# Minibinder variants against a Sulfolobaceae DNA helicase

The target is a DNA helicase from the archaeal family Sulfolobaceae. Its site is mostly helical, mixing hydrophobic and charged side chains.

Target sequence: MDIGSISLSKNDVVRKCIGILGIRGSGKSNTAKILIEELVKERVPVTVIDPDGEYIDEISNFNGIVVNDFSKDPISLAIEHHKKMSTVDIDMSEWTEESFKFLAKYLEALWEISRFVGVDRTIVVEEAHEFIPQGKVTELSDAIVRIALRGRKRGLGLVIVSQRSAKVNKDALSESEIYFLHKVVHPADLKVYKEILPMKPKEVEEIVPKLKTGEALFYYNGEVKQIKIRKFEIPILTSLKQFETVQI

Starting 66-residue minibinder: MTEEEIRARIEELSEEIKKYGKSGKLVKLVDALVEFGSLADQLPDAPEYLEILLEIAEEAKKEVLK

The two are predicted to dock like this:
């Protein structure tokens, strides 16, 4: 899996919890899009919990499904999507009570169908502090946190994406085996980085706020590297070829 | 629902899970498992029921995979 200045194997990522942290404009969403692209290339389906609709174009480019009709049965959809190995965007951009109820049941159904269907799937939670906040427990937050804690035996991986790392459930975030730590500046977010990284606190304070867009501290297997993530782009020519070949 | 109504429904769901496991009705099976978990979480003895759910779900899995 080509991340940019580093590469990862499929086995480094599948069934694992991964943290992608950084302020808006740091490149955190680009890193998430790169991971999604590389997972899809490896035949690993992805479900994106998408509060801003930021991933709709990317998921569509991968021939994925965009869910935005929350009147449908979430249990039937989750089972169908998992059995078919479909990549899915759950478009939460309207922030309705109906959409949150749908998502909670959808994730519960994914948890249960994973007992019966041996499909590896990665769940990406964008704006994770909105869905798994520190200090608050809901049906939805429990469903997501359970994936972080116990998803491995179910073939379920989790990617936590947040610009407010201090507001994310610490039990879930601490289950991460890989961290992509982009620029943050706020003292509360730097404290989270100091707790994660095997670095001197002063080194974290000196390096992290100076990271450029698309740069991160990569932490895996007890080792920290400063890396550059490749830029995610949707090729216009590839998209046109896809439309031309689909005549069914 | 009262606690007594929840416990009665959980007993019904236990039989439904067994039935759907044997018949291979996967959507109904998953729906019943989700309902069981949601109701069990409302009880003061939730951990005991969640252990029962795990046992019933594992038995249903064996039936589906036959």
């Amino acid at each position: 899996m080509d991340i940019g200045s580093i590469s990862l194997s499929k086995n480094d990522v599948v069934r694992k919890c991964i943290g992608i942290l950084g302020i808006r404009g740091s490149g955190k969403s680009n890193t998430a899009k790169i991971l999604i692209e590389e997972l899809v290339k490896e035949r690993v389906p992805v479900t994106v919990i998408d509060p801003d609709g930021e991933y709709i174009d990317e998921i569509s480019n991968f021939n994925g499904i965009v869910v935005n009709d929350f009147s449908k049965d979430p249990i039937s959809l989750a089972i169908e999507h998992h059995k078919k190995m479909s990549t899915v965007d759950i478009d939460m951009s309207e922030w309705t009570e109906e959409s949150f109820k749908f998502l909670a049941k959808y994730l519960e159904a994914l948890w249960e169908i994973s007992r019966f269907v041996g499909v590896d799937r990665t769940i990406v939670v964008e704006e994770a502090h909105e869905f798994i906040p520190q200090g608050k427990v809901t049906e939805l937050s429990d469903a997501i946190v359970r994936i972080a804690l116990r998803g491995r035996k179910r073939g379920l991986g989790l990617v936590i994406v947040s610009q407010r790392s201090a507001k994310v459930n610490k039990d879930a975030l601490s289950e991460s085996e890989i961290y992509f730590l982009h620029k943050v500046v706020h003292p509360a977010d730097l404290k989270v980085y100091k707790e994660i990284l095997p670095m001197k606190p002063k080194e974290v304070e000196e390096i992290v706020p100076k990271l450029k867009t698309g740069e991160a501290l990569f932490y895996y297997n007890g080792e920290v590297k400063q890396i550059k993530i490749r830029k995610f782009e949707i090729p216009i020519l590839t998209s046109l070829k896809q439309f031309e070949t689909v005549q069914i | 629902m009262t606690e007594e109504e929840i416990r009665a429904r959980i007993e019904e769901l236990s039989e439904e899970i067994k039935k759907y496991g044997k018949s291979g009705k996967l959507v109904k099976l998953v729906d019943a498992l989700v309902e069981f978990g949601s109701l069990a979480d409302q009880l003061p003895d939730a951990p005991e029921y969640l252990e029962i759910l795990l046992e019933i779900a594992e038995e249903a899995k064996k039936e589906v995979l036959k």

All structures and outcomes here come from computation, not measurement. Each variant mutates the reference, the best binder so far, and is compared with it.

## V30M and L54A

How does the starting binder respond to V30M and L54A?

It falls far behind in the prediction. In the reference, Val30 on binder helix 2 sits against target Ile75, Ile79, Ala109 and Ile113, while Leu54 on helix 3 grazes target Arg115. Methionine may crowd that hydrophobic patch, but the variant cannot be placed reliably.

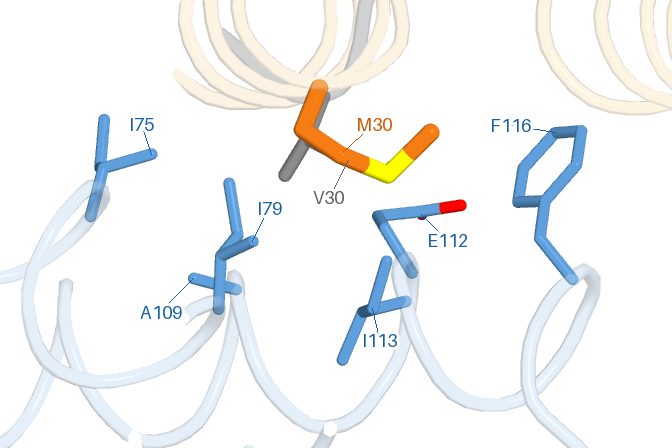
V30M (old side chain gray, new orange) near target Ile75, Ile79, Ala109 and Ile113 (blue). Here and below, any dashes link polar atoms that lie close in one sampled model; the discussion ignores those that don't recur across predictions.

## L33N and A57K

What follows from L33N with A57K?

The variant is a poorer predicted binder. Binder Leu33 originally rests on target Glu112 and Phe116, and Ala57 on target Arg115. Lost hydrophobic surface or repulsion between positive charges could matter, though the new binding geometry is uncertain.

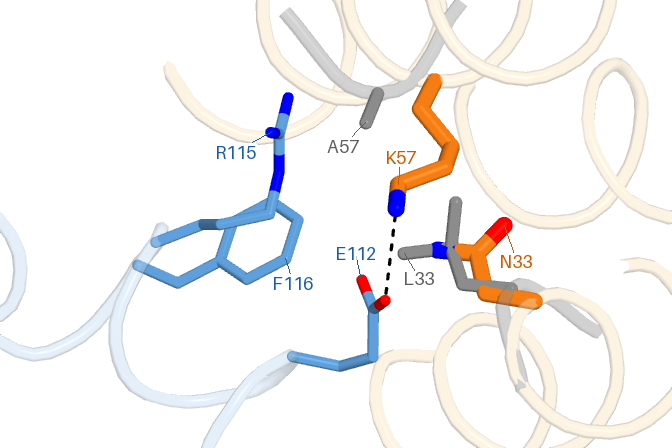
L33N and A57K near target Glu112, Arg115 and Phe116.

## L26Y and V64F

Where do two aromatic mutations, L26Y and V64F, leave the design?

It underperforms badly in silico. Binder Leu26 and Val64 both meet target Phe116 in the reference, with Leu26 also reaching Ile113. The rings may be too bulky, but no dependable model of the complex confirms this.

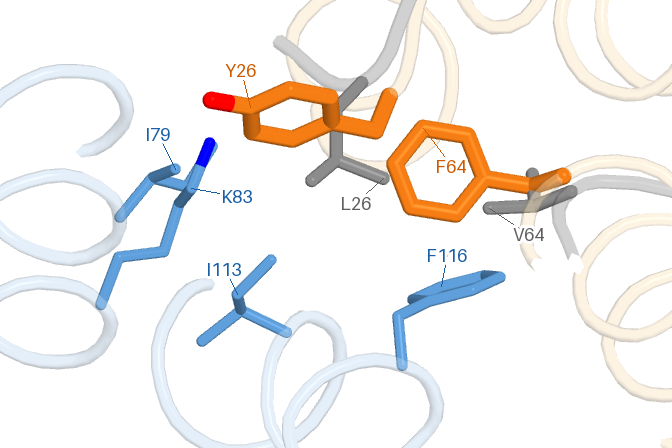
L26Y and V64F overlaid on the reference pose, with target Ile79, Lys83, Ile113 and Phe116.

## G37R and L54E

What happens when G37R and L54E add charges?

The variant comes out far ahead in the prediction and becomes the reference. Binder Glu54 forms a salt bridge with target Arg115, which leucine only brushed, and binder Glu58 gains one too. Unlike glycine, binder Arg37 lies against target Arg146, despite their like charges. Charge pairing plausibly helps, though neither mutation is tested alone.

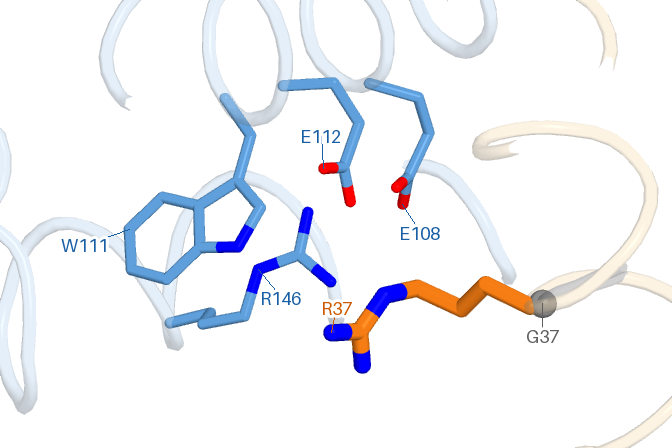
G37R near target Glu108, Trp111, Glu112 and Arg146.

## L33I and I52V

How do the conservative mutations L33I and I52V fare?

They are expected to reduce affinity. Binder Ile33 still meets target Glu112 and Phe116, and position 52 has no stable target contact either way. Binder Arg37 loses its packing against target Arg146 and nears positively charged Arg115, so the cost may be indirect.

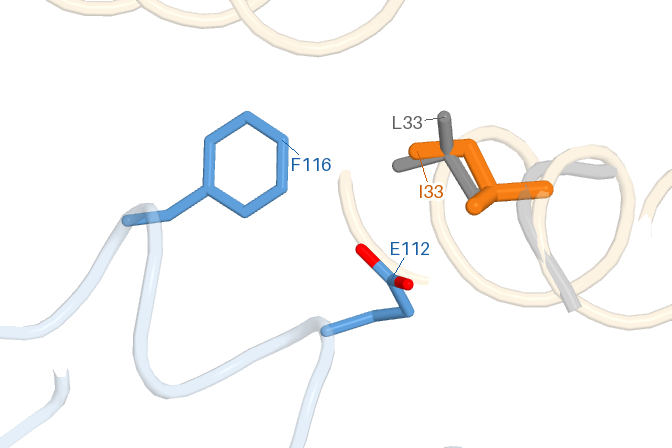
L33I beside target Glu112 and Phe116.

## L26F and A57E

What do L26F and A57E do together?

They make a much poorer predicted binder. Binder Phe26 keeps leucine's contacts and adds target Ile79 and Lys83. Binder Glu57 forms a salt bridge with target Arg115 but approaches acidic Glu112, while binder Arg37 stops packing against target Arg146 and nears Arg154. Repulsion may outweigh the added contacts.

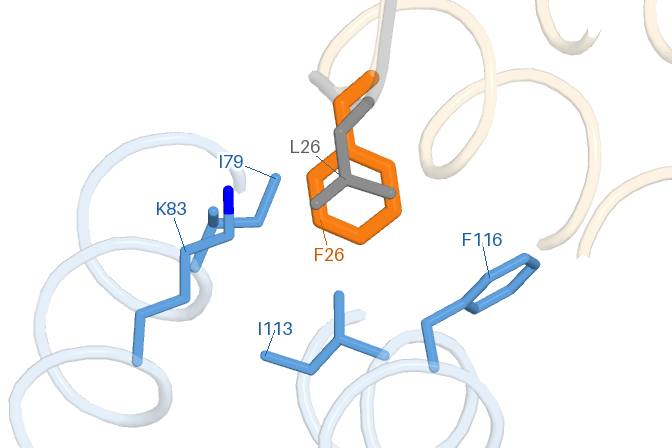
L26F among target Ile79, Lys83, Ile113 and Phe116.

## L33N and A60L

How does L33N do alongside A60L?

The pair underperforms heavily in silico. Binder Asn33 retains leucine's partners, and Leu60 presses on target Phe116, which alanine hardly reached. However, binder Leu26 trades target Ile113 and Phe116 for Lys83, suggesting a disturbed hydrophobic fit.

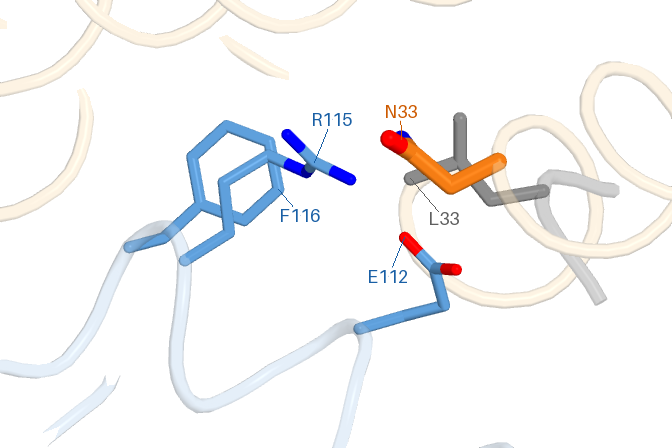
L33N near target Glu112, Arg115 and Phe116.

## K25D and D31Y

What is the effect of K25D with D31Y?

They are expected to enhance affinity greatly, and both carry forward. Binder Tyr31 keeps aspartate's contact with target Ile75, and also lies against and hydrogen-bonds to Asp73. A neutral ring probably suits this acidic and hydrophobic spot better than a carboxylate. Binder Ser38 gains a hydrogen bond to target Lys105, and binder Val34 reaches target Ala109. Binder loop position 25 makes no lasting contact before or after, but may still contribute.

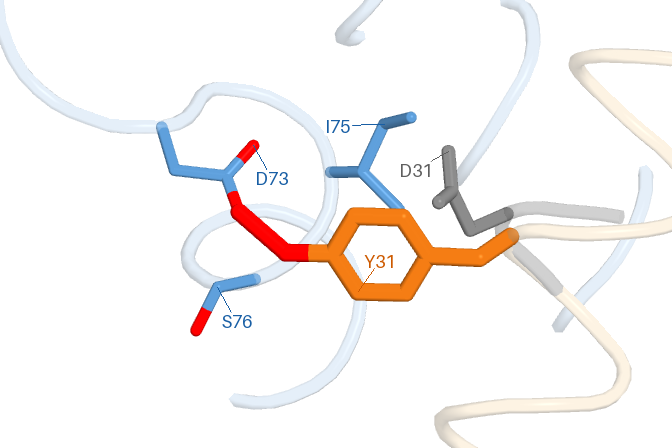
D31Y beside target Asp73, Ile75 and Ser76.

## A57L and V64L

What comes of enlarging helix 3 side chains through A57L and V64L?

The prediction puts this variant far behind. Binder Leu57 adds target Phe116 to its Arg115 contact, and Leu64 stays on that ring. Yet binder Lys61 slips off target Arg115 and binder Ser38 loses its hydrogen bond, perhaps because extra bulk shifts the helices.

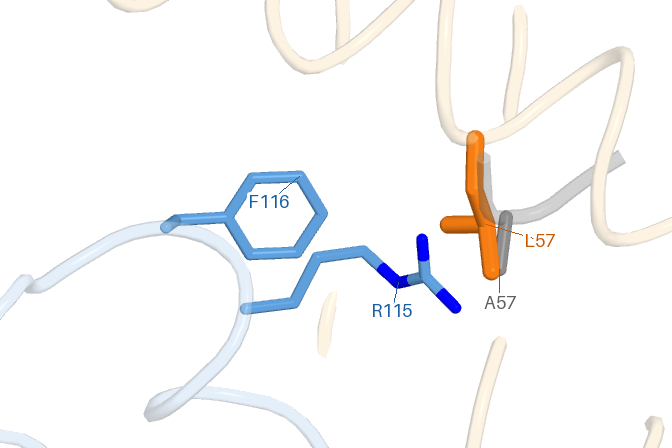
A57L beside target Arg115 and Phe116.

## L29T and V34D

How does a more polar helix 2, with L29T and V34D, compare?

It gives a far poorer predicted binder. Binder Thr29 keeps leucine's contact with target Phe116. Binder Asp34 forms a salt bridge with target Lys105 but gives up valine's packing against Glu108 and Ala109. The bridge may not repay the lost nonpolar contact.

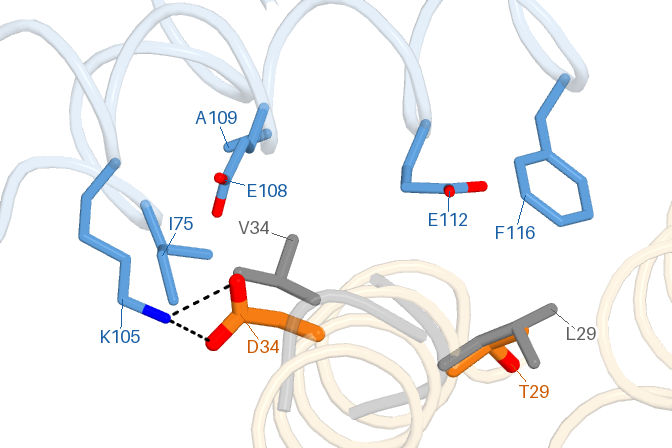
V34D and L29T with target Ile75, Lys105, Glu108, Ala109 and Phe116.

## L29R and A57L

Where does L29R with A57L rank?

It comes out far behind in the prediction. Binder Arg29 remains on target Phe116, and Leu57 again spans Arg115 and Phe116. Binder Lys61 loses both of those partners, and Glu58 its salt bridge. Both A57L variants disturb Lys61, which suggests crowding.

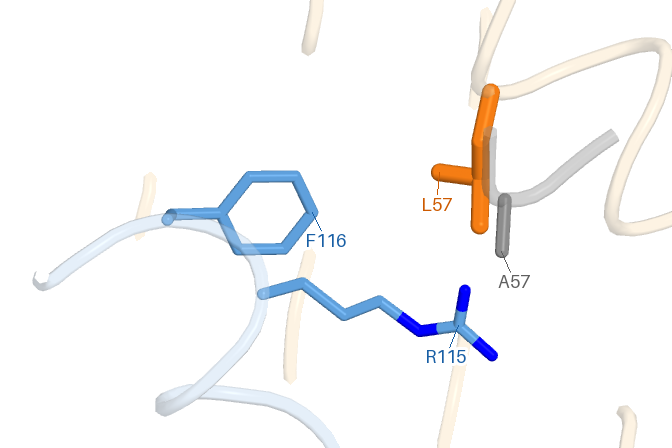
A57L with target Arg115 and Phe116.

## S38Y and A57D

What results from S38Y and A57D?

Expected affinity drops sharply. Binder Tyr38 only skims target Glu139, forfeiting serine's hydrogen bond to Lys105. Binder Asp57 pairs with target Arg115 but sits near Glu112, and binder Glu54 loses its own bridge to that arginine. The new acid seems to swap one bridge for another while adding repulsion.

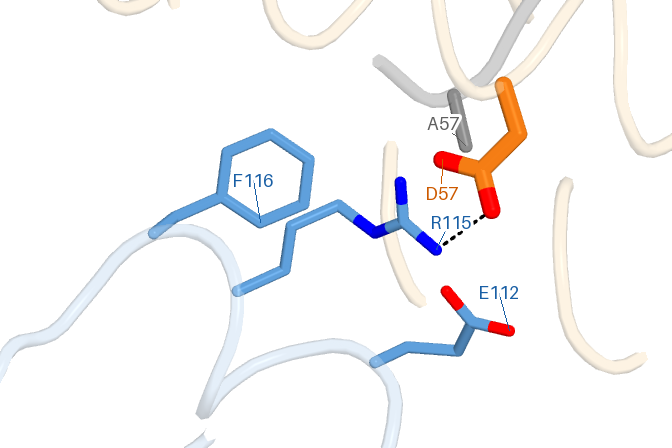
A57D near target Glu112, Arg115 and Phe116.

## D41N and L65F

How does the design fare with D41N and L65F?

It outperforms the reference in silico and replaces it. Neither position engaged the target consistently before. Now binder Phe65 rests on target Phe116, and Asn41 lightly touches target Asp142. Binder Arg37 gains a salt bridge to target Glu112, and binder Lys61 hydrogen-bonds to the backbone of target Arg115. Aromatic packing and removing an acid near Asp142 could both help.

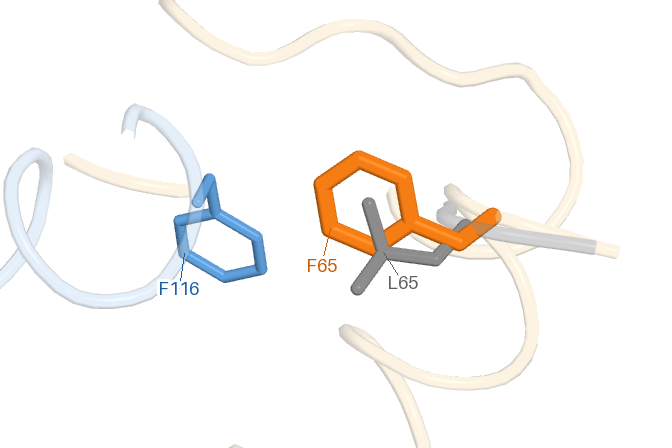
L65F beside target Phe116.

## V30T and L33E

What happens with V30T and L33E?

The variant underperforms by a wide margin in silico. Binder Thr30 keeps target Ile79 and Ala109 but loses Glu112 and Ile113. Binder Glu33 leaves target Phe116 and puts a negative charge beside Glu112. Polar groups appear ill suited to this hydrophobic center.

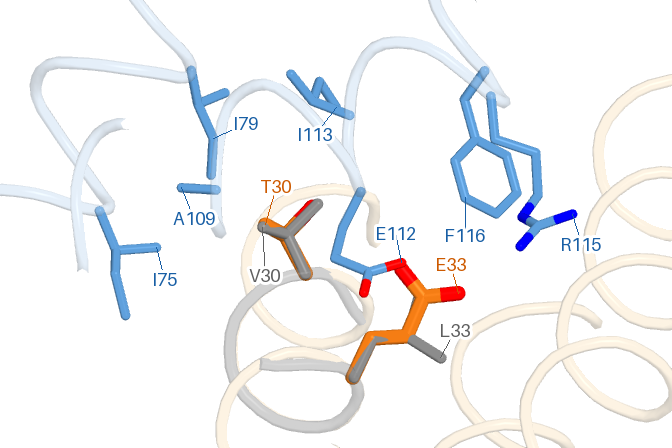
V30T and L33E among target Ile79, Ala109, Glu112, Ile113 and Phe116.

## Y31R and L33I

How do Y31R and L33I compare with the reference?

They come out behind in the prediction. Binder Arg31 replaces tyrosine's hydrogen bond and packing at target Asp73 with a salt bridge, while Ile33 keeps leucine's partners. Binder Val34, Ser38 and Glu54 lose their links to target Ala109, Lys105 and Arg154, respectively, which may outweigh the new bridge.

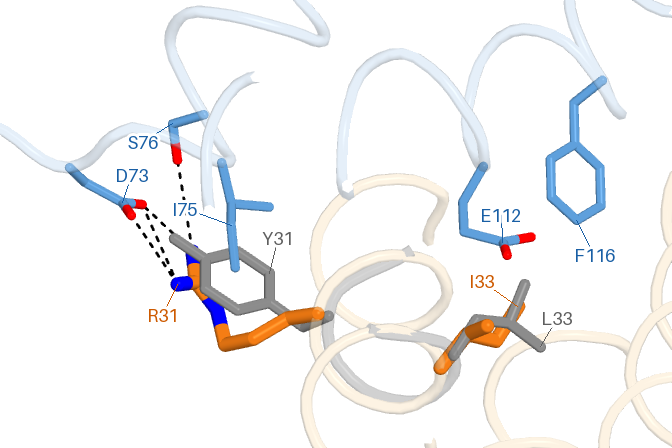
Y31R and L33I near target Asp73, Ile75, Glu112 and Phe116.

## L33S and A57I

What does L33S with A57I yield?

The result is a much poorer predicted binder. Binder Ser33 touches target Glu112 but no longer Phe116. Binder Ile57 reaches that ring, while Lys61 loses its packing against target Arg115. A gap at 33 and crowding at 57 are both plausible.

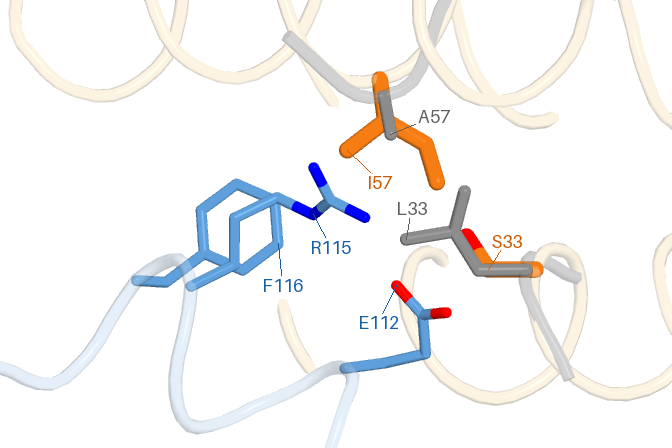
L33S and A57I near target Glu112, Arg115 and Phe116.

## The resulting design

The best design carries K25D, D31Y, G37R, D41N, L54E and L65F. It is a far better predicted binder than the start, with a confidently modelled interface.

Final sequence: MTEEEIRARIEELSEEIKKYGKSGDLVKLVYALVEFRSLANQLPDAPEYLEILEEIAEEAKKEVFK

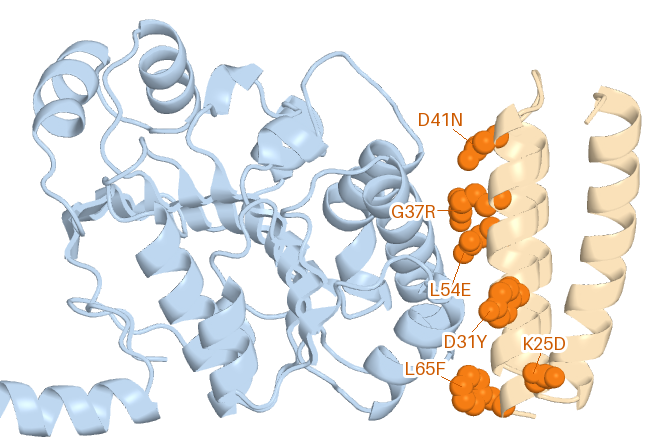
The final complex, with the target pale blue, the binder pale orange and mutated side chains as orange spheres.

## What this target wants

Because mutations come in pairs, single-position preferences are inferences. The predictions favor a hydrophobic center: binder Leu26, Leu29, Leu33, Val64 and Phe65 around target Phe116, and binder valines 27, 30 and 34 over the patch formed by target Ile75, Ile79, Ala109 and Ile113.

Around it, they favor binder acids at 54 and 58 facing target Arg115, tyrosine at 31 by target Asp73, arginine at 37 bridging target Glu108 and Glu112, and serine at 38 by target Lys105. A small alanine at 57 appears to leave room for binder Lys61.

They disfavor variants that enlarge binder positions 26, 57 or 64, replace Leu33, or make the center polar, even when a new salt bridge forms.